The target is the PUA-like RNA-binding domain of an archaeal protein annotated as rRNA small subunit methyltransferase F. The site centers on a proline-rich loop and the strand after it, with basic residues nearby.

Target sequence: MCEDLPTPYKYRGILYCQDEETGRVVEEVLSRYGIPLEAIGGMAAVKEGKGINLTTPQALLIHPPGLVRRGISFIKELQRGGRLTSAAIRLIGTLATKEVVELNRDETERFLRGETLEEYRGGGVWVIVRYRGYPLGGGILSSRGLIPQLPKAVRSITHLPP

Starting minibinder, 94 residues: LLHVFEVPKEVLDSPEFLDFLAGYKPIVHVADDGDFDDFDFSDLDADLINRAMAAKTPEEKLAVGKESIALAKKELKKMKKPKKYVFVILFTVQ

Here is the predicted structure of the unmutated complex.
Amino acid sequence: MCEDLPTPYKYRGILYCQDEETGRVVEEVLSRYGIPLEAIGGMAAVKEGKGINLTTPQALLIHPPGLVRRGISFIKELQRGGRLTSAAIRLIGTLATKEVVELNRDETERFLRGETLEEYRGGGVWVIVRYRGYPLGGGILSSRGLIPQLPKAVRSITHLPP
Amino acid sequence: LLHVFEVPKEVLDSPEFLDFLAGYKPIVHVADDGDFDDFDFSDLDADLINRAMAAKTPEEKLAVGKESIALAKKELKKMKKPKKYVFVILFTVQ
């Protein structure tokens, strides 16, 4: 195994990562939504504690002074099986073919305000929520409705494309 | 592709960071109320981005980088809750 990533493992010839386990976890999480590993091909996955960041092989060679972290947060809560972050959903959520809820405009406005959408119910699964193919973020399909899992910054969006 | 890094805000005043700016044409960004997984280009100044992409000499790169630092420092002063870290961003379209 390479020491830090100067010669990173290339999982399935697609994704640079620290080891086979990291690659398997990323592929497994993406497969829940039908997202192919090729969607992040040529990128690098870095496991950090209970999460995985997504970066590039070039970024691994760049050392800003005082560097704390590289890349974007991609998968969180590995101790609970891992889930896509909001940044991951914005990056690749348009490619999802499973566990997706498509909203109309009115539902999207309510969703972005943080409102639970009682029209959509499920057994507590995590879903990618989209409007006209644009990924809005994550949600939980509960027995009481679709519960938004959005950061506060997204909730302030007041304009949608027609 | 995005090359995103997180550094302590104190780095922005360091001479080492000025050398880094001249070499890489980064944009420094402070996220409003979001965390690391909330990163989004939509808050970036389009004029600043265009100038960063057009800069060709180390002097031009440094000037754009210094401006992004000044803007980041203004944003840090506006915040009621102090942030410890800022984002350093290199664009992959170069």
């Amino acid at each position: 195994m390479c020491e830090d990533l100067p010669t990173p493992y290339k999982y399935r010839g697609i994704l640079y990562c620290q080891d086979e386990e990291t690659g398997r976890v990323v592929e497994e999480v993406l497969s829940r939504y039908g997202i192919p590993l090729e969607a992040i091909g040529g990128m690098a996955a870095v496991k950090e504690g209970k999460g995985i960041n997504l970066t590039t092989p070039q970024a691994l060679l760049i050392h800003p002074p005082g560097l704390v972290r590289r890349g974007i947060s991609f998968i969180k809560e590995l101790q609970r099986g891992g889930r896509l972050t909001s940044a991951a959903i914005r990056l690749i959520g348009t490619l999802a073919t499973k566990e997706v809820v498509e909203l109309n405009r009115d539902e999207t406005e309510r969703f972005l305000r943080g409102e639970t959408l009682e029209e959509y119910r499920g057994g507590g699964v995590w879903v990618i929520v989209r409007y006209r193919g644009y990924p809005l973020g994550g949600g939980i399909l509960s027995s009481r409705g679709l519960i938004p899992q959005l950061p506060k910054a997204v909730r302030s969006i007041t304009h949608l494309p027609p | 592709l995005l090359h995103v890094f997180e550094v302590p805000k104190e780095v922005l005043d360091s001479p080492e960071f000025l050398d880094f700016l001249a070499g890489y044409k980064p944009i420094v960004h402070v996220a409003d109320d979001g965390d690391f997984d909330d990163f989004d280009f939509s808050d970036l100044d389009a004029d600043l981005i265009n100038r960063a992409m057009a800069a060709k000499t180390p002097e031009e790169k440094l000037a754009v980088g210094k401006e992004s630092i000044a803007l980041a420092k203004k944003e840090l002063k506006k915040m009621k809750k102090p942030k410890k870290y800022v984002f350093v961003i290199l664009f992959t379209v170069q």

All structures and binding effects here are computed predictions, not measurements. The binder pairs its first strand with target V68 to G71, sets its second helix against target I62 to P65, and reaches target K76 and R90 with an acidic loop. Edits are always to the binder, and the running best is at first the starting design.

Round 1 is E6V/F20L. Strand residue E6 forms a salt bridge with target R69, and F20, in the second helix, rests on target I62, P64 and P65. Predicted binding is weaker. Valine keeps the backbone pairing but loses the salt bridge, while leucine reaches only P64, plausibly too small to cover the patch.

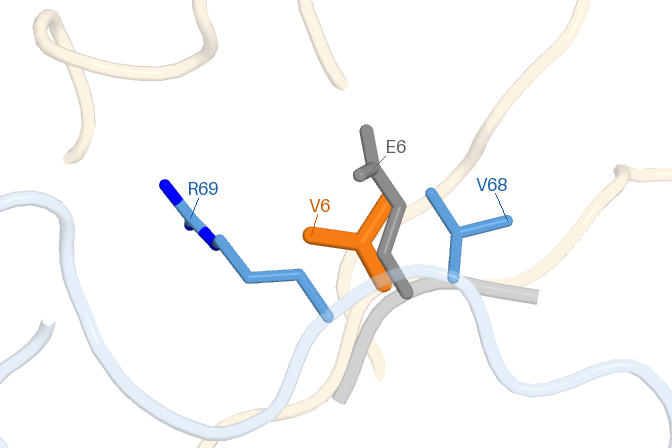
E6V beside target V68 and R69, with the old side chain gray, the new one orange and target residues blue. Only one of the repeated predictions is pictured each time, with dashes for its possible hydrogen bonds; the text follows the consensus of the predictions, so the two can differ.

Round 2 tries E6Q/V11Q/D35E, changing the partner of target R69, a first-helix valine touching target P65, and a loop aspartate grazing target K76. The score is essentially unchanged, and the running best stays. Q6 still lies against R69, Q11 touches target P65 and G66, and E35 has no steady contact. The salt bridge to R69 therefore looks dispensable.

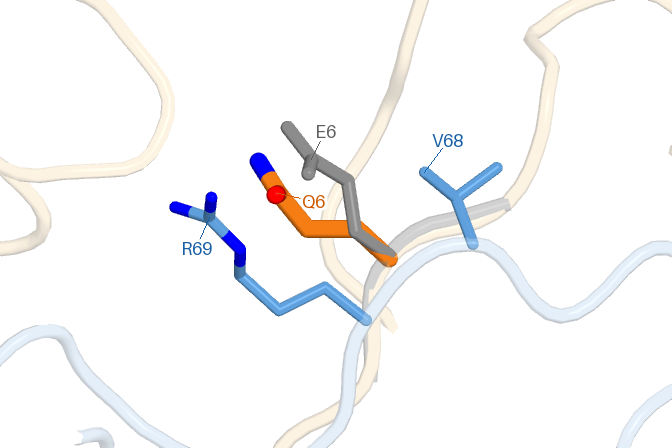
E6Q with target V68 and R69.

In round 3, Y24H/D37H alters two loop residues. Y24 leans on target I62, while D37 pairs with target K76 and makes backbone hydrogen bonds with target A87 and R90. This is a poorer predicted binder. The histidines only brush target I62 and S73, respectively, so lost nonpolar cover and lost polar anchoring could both contribute.

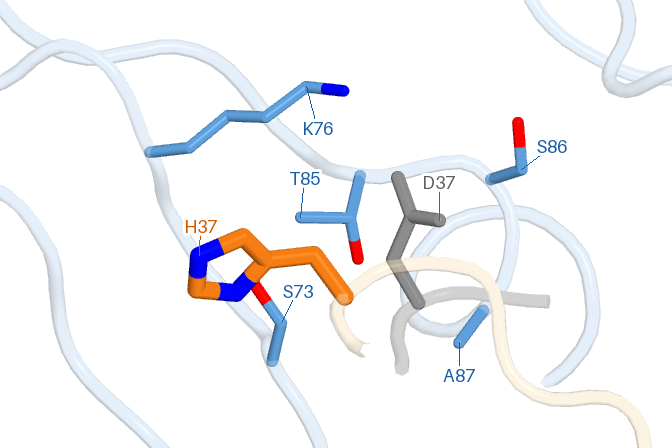
D37H among target S73, K76, T85, S86 and A87.

Round 4 brings P8R/I27V/K61R. P8, on the first strand, sits against target G66 and V68; I27 in the second strand and K61 in the fourth helix have no steady target contact. The design is superior by the score and becomes the running best, carrying all three edits forward. R8 makes a backbone hydrogen bond with G66, while V27 and R61 stay off the interface. Replacing proline frees a backbone NH and may extend the strand pairing, though no edit is isolated.

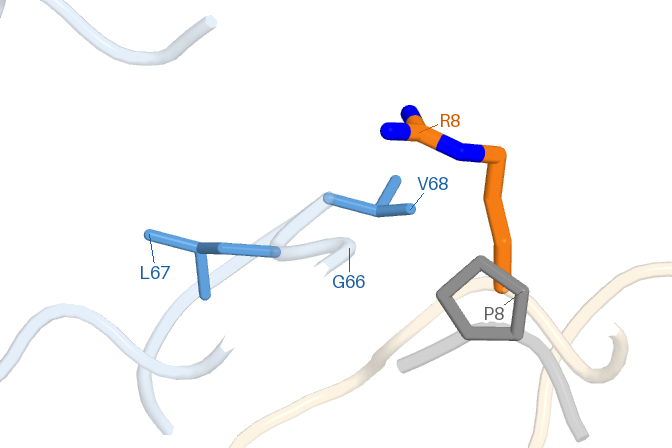
P8R next to target G66, L67 and V68.

Round 5 tests V7A/D35N/F41Y. Strand residue V7 touches target G66, D35 now pairs with target R155, and loop residue F41 has no steady contact. Predicted binding is much weaker, and the complex cannot be modelled reliably. Alanine may support the strand less well than valine, and asparagine removes a charge, but there are no contacts to check either idea against.

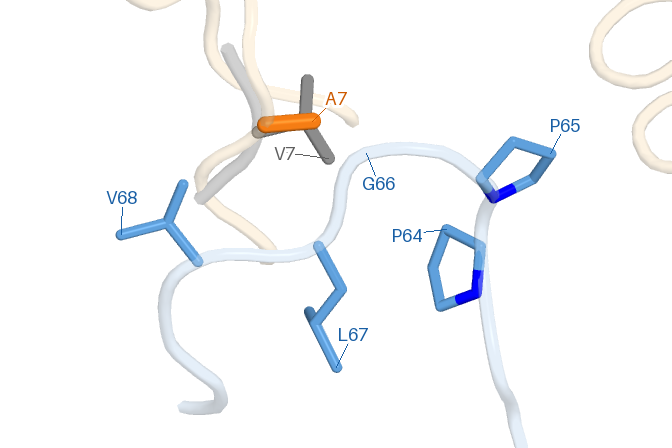
V7A alongside target P64 through V68.

Round 6 is L1R/V11T/F20W. L1, at the N-terminus, grazes target T56 and Q58, V11 grazes target P65 and G66, and F20 now spans target I62 to P65. The combination is predicted to be damaging. R1 stays peripheral and T11 touches P65, but W20 holds only P64 and P65. A bigger ring apparently does not mean a better fit.

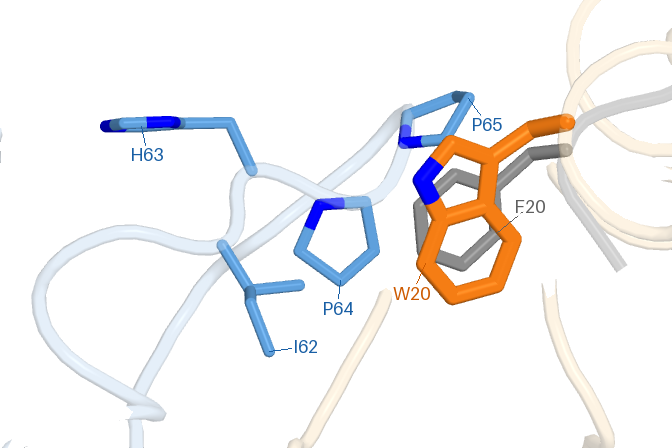
F20W facing target I62, H63, P64 and P65.

For round 7, the edits are F17W/Y24F/D33L. F17, in the second helix, lies on target P65, Y24 lies on target I62, and loop residue D33 has no steady contact. The result is far inferior by the score. W17 adds target P64, F24 keeps I62, and L33 skims target K152. These contacts don't explain the drop, though tryptophan might crowd the binder's own packing.

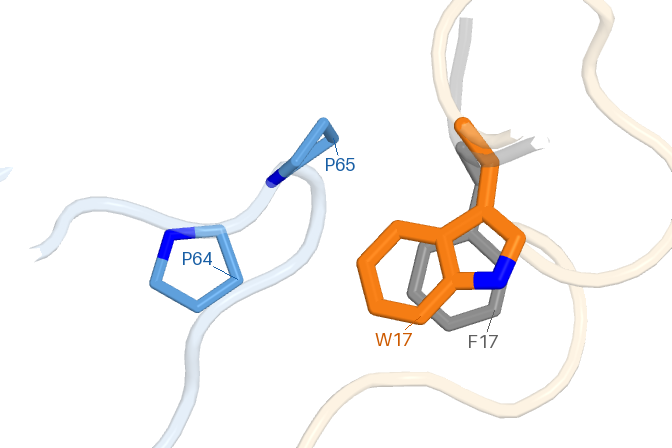
F17W with target P64 and P65.

Round 8 makes D40E/Y85F. Loop residue D40 forms a salt bridge with target R90, and Y85, on the third strand, touches target V68. Both edits together are predicted to be tolerated, without displacing the running best. E40 trades the salt bridge for a hydrogen bond to target S86, and F85 keeps V68, suggesting that the tyrosine hydroxyl adds little.

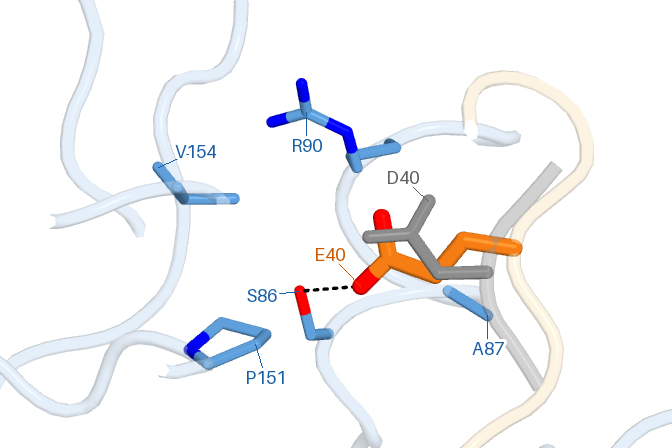
D40E near target S86, A87, R90, P151 and V154.

Round 9, F17Y/D40K, changes the ring on target P65 and the partner of target R90. Predicted binding is far weaker. Y17 still touches P65, and K40 lies against R90, putting like charges together; a new salt bridge from binder D33 to target K152 does not make up for the edits. Repulsion or a poorly accommodated hydroxyl could be responsible.

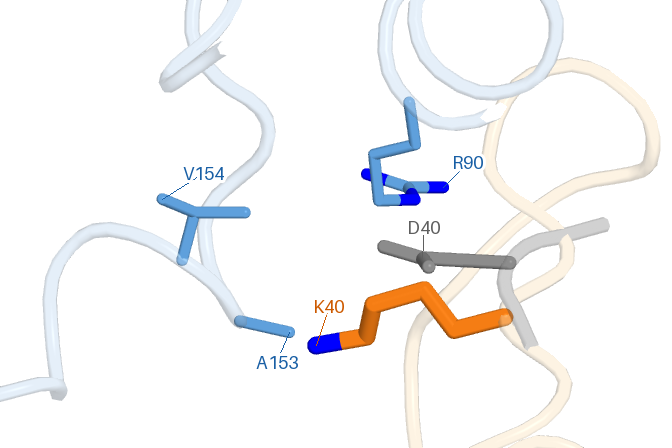
D40K with target R90, A153 and V154.

Round 10 combines F17Y/Y24R/Y85R, at aromatics touching target P65, I62 and V68, respectively. It is a much poorer predicted binder. Y17 keeps P65, R24 leaves I62, and R85 keeps V68 but brings positive charge close to target R69. Each could hurt, although F17Y is shared with the previous large drop.

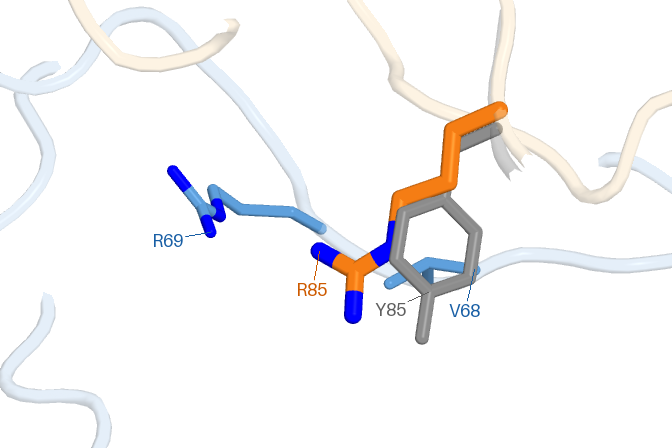
Y85R beside target V68 and R69.

In round 11 the edits are F5M/F20W. Strand residue F5 nests among target A59, I62, P64, L67 and R70, and F20 covers target I62 to P65. The pair is predicted to be severely damaging. M5 loses R70, and W20 loses target H63. The drop exceeds that of the earlier F20W design, hinting that flexible methionine fills this pocket less well than a flat ring.

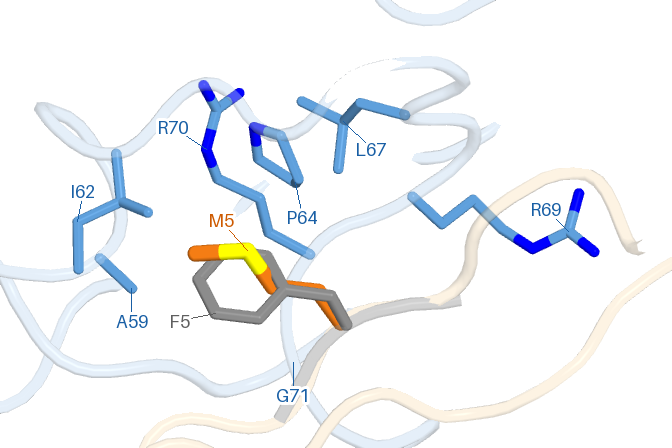
F5M among target A59, I62, P64, L67 and R69 to G71.

Round 12 tries F5Y/D40N/D43S, changing the pocket phenylalanine, the partner of target R90, and a loop aspartate grazing target A153. Predicted binding holds about level, so the running best stays. Y5 keeps the pocket contacts and hydrogen-bonds to the backbone of target A59, which probably accommodates its hydroxyl. N40 gives up the salt bridge, which again seems optional, and S43 still grazes A153.

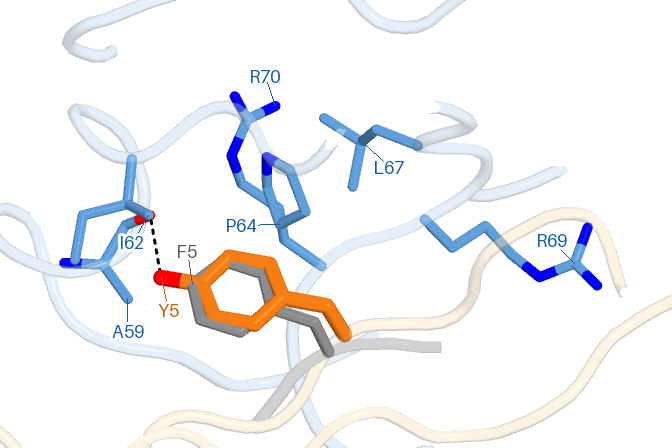
F5Y with target A59, I62, P64, L67, R69 and R70.

Round 13 is V4P/F5L/V11F. Strand residue V4 makes a backbone hydrogen bond with target G71 and touches target I72, F5 fills the pocket, and V11 brushes target P65 and G66. The design is far inferior by the score, with no trustworthy binding arrangement. Proline lacks the NH used in strand pairing and leucine removes the pocket's ring, so either could be disruptive, as could the added bulk at 11.

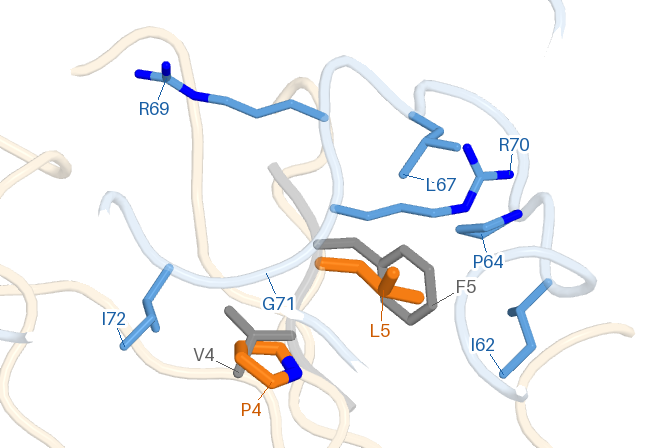
V4P and F5L near target I62, P64, L67 and R69 to I72.

Round 14, V4L/F20D, alters the valine on target G71 and I72 and the ring over target I62 to P65. Predicted binding is weaker. L4 keeps its backbone bond but loses I72, and D20 makes no steady contact. A small charged group is probably a poor match for this largely nonpolar patch.

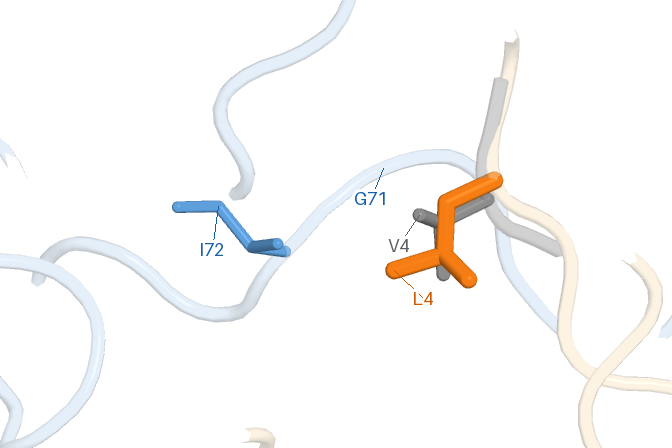
V4L beside target G71 and I72.

Round 15 tests R8Y/F20L/D38F. R8 bonds to the backbone of target G66, F20 covers target I62 to P65, and loop residue D38 forms a salt bridge with target K76. This makes a far poorer predicted binder. Y8 keeps the bond and adds target V68, L20 again reaches only P64, and F38 lies on target P151 and A153. The new packing seems not to repay the lost charge pair and reduced cover.

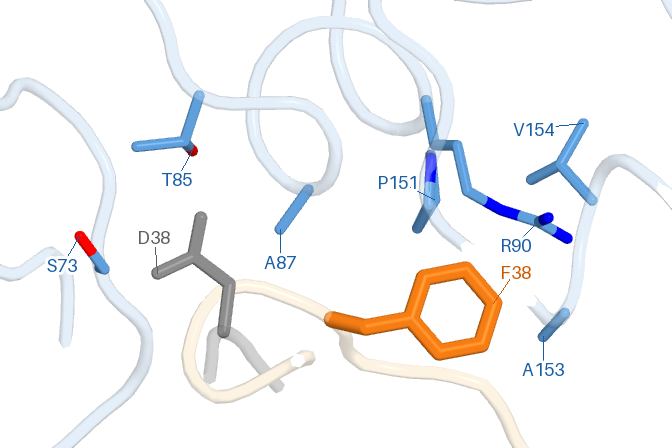
D38F amid target S73, T85, A87, R90, P151, A153 and V154.

Round 16 makes R8A/F41M, at the residue bonded to target G66 and a loop phenylalanine with no steady target contact. By the score, it is inferior. A8 keeps the backbone bond and M41 stays off the target, so contacts give no explanation. Either original side chain may matter indirectly, perhaps within the binder.

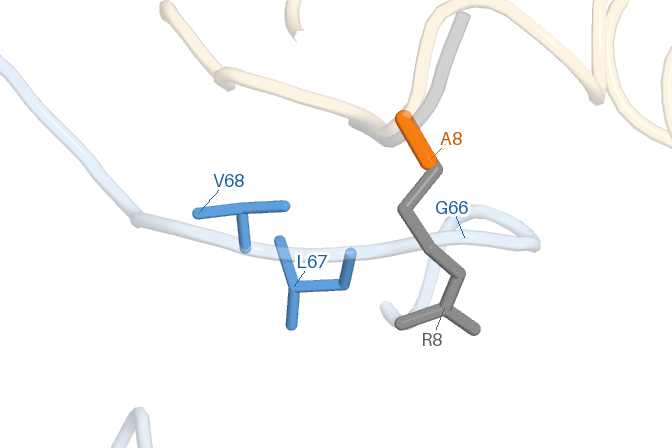
R8A with target G66, L67 and V68.

Round 17 is L1Q/T92D. L1 skims target T56 and Q58, and T92, in the C-terminal loop, has no steady contact. The pair is predicted to be advantageous, and both edits enter the new running best. Q1 skims the same residues and D92 stays off the target, while binder V93 gains target I62 and binder H3 loses it. A subtle repositioning of the chain ends is possible, but the contacts offer no clear cause.

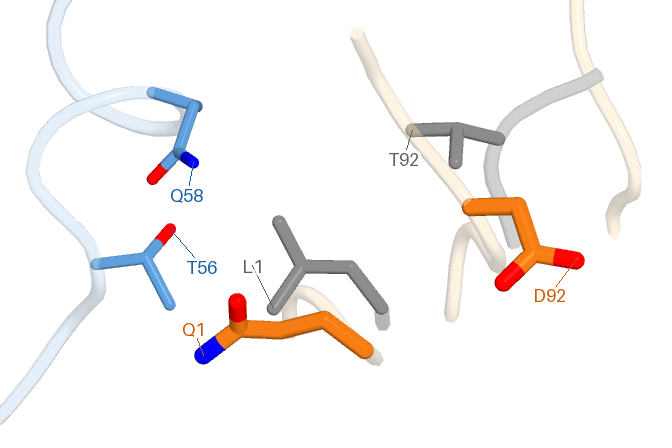
L1Q and T92D, shown with target T56 and Q58.

Round 18 tries E6D/V7A/F17I, at residues touching target R69, G66 and P65, respectively. Predicted binding is much weaker, and no dependable complex emerges. Both designs with V7A end this way, which casts suspicion on it, but the shorter acid and the missing ring may also contribute.

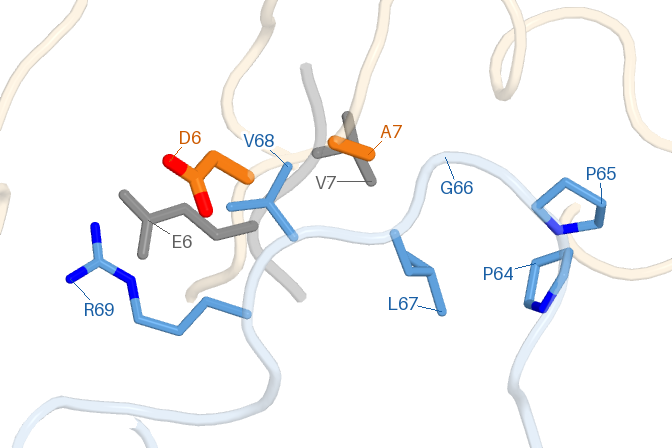
E6D and V7A along target P64 to R69.

The overall best is the round 17 design, carrying L1Q/P8R/I27V/K61R/T92D. It is a far better predicted binder than the start, with a confidently modelled interface.

Final sequence: QLHVFEVRKEVLDSPEFLDFLAGYKPVVHVADDGDFDDFDFSDLDADLINRAMAAKTPEERLAVGKESIALAKKELKKMKKPKKYVFVILFDVQ

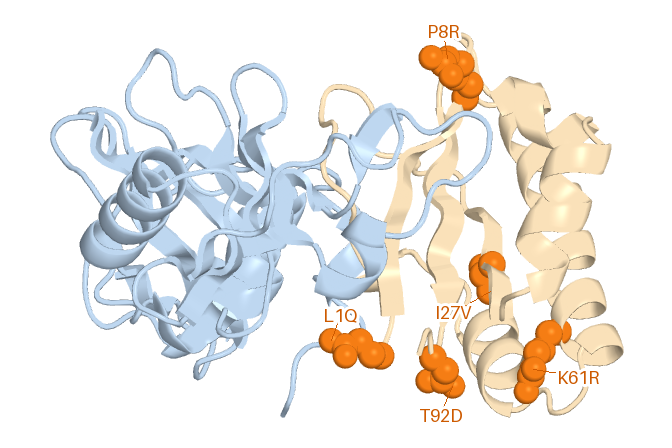
The whole final complex, with the target pale blue, the binder pale orange and side chains that differ from the start as orange spheres.

For this target, the predictions favor a binder strand that pairs with the backbone from target G66 to G71, with valines at binder positions 4 and 7 and arginine at 8. Binder position 5 suits phenylalanine or tyrosine, filling the pocket around target A59, I62, P64 and L67. Position 6 accepts glutamate or glutamine beside target R69.

Over target I62 to P65, they favor phenylalanines at binder 17 and 20, backed by Y24; every design replacing either phenylalanine scores lower. An aromatic at binder 85 suits target V68. The binder's acidic loop complements target K76 and R90, with D37 and D38 worth keeping and position 40 accepting glutamate or asparagine.

The predictions argue against proline within the paired strand, alanine at binder 7, and positive charge facing target R69 or R90. Since every round changes several residues, these preferences are inferences from combinations.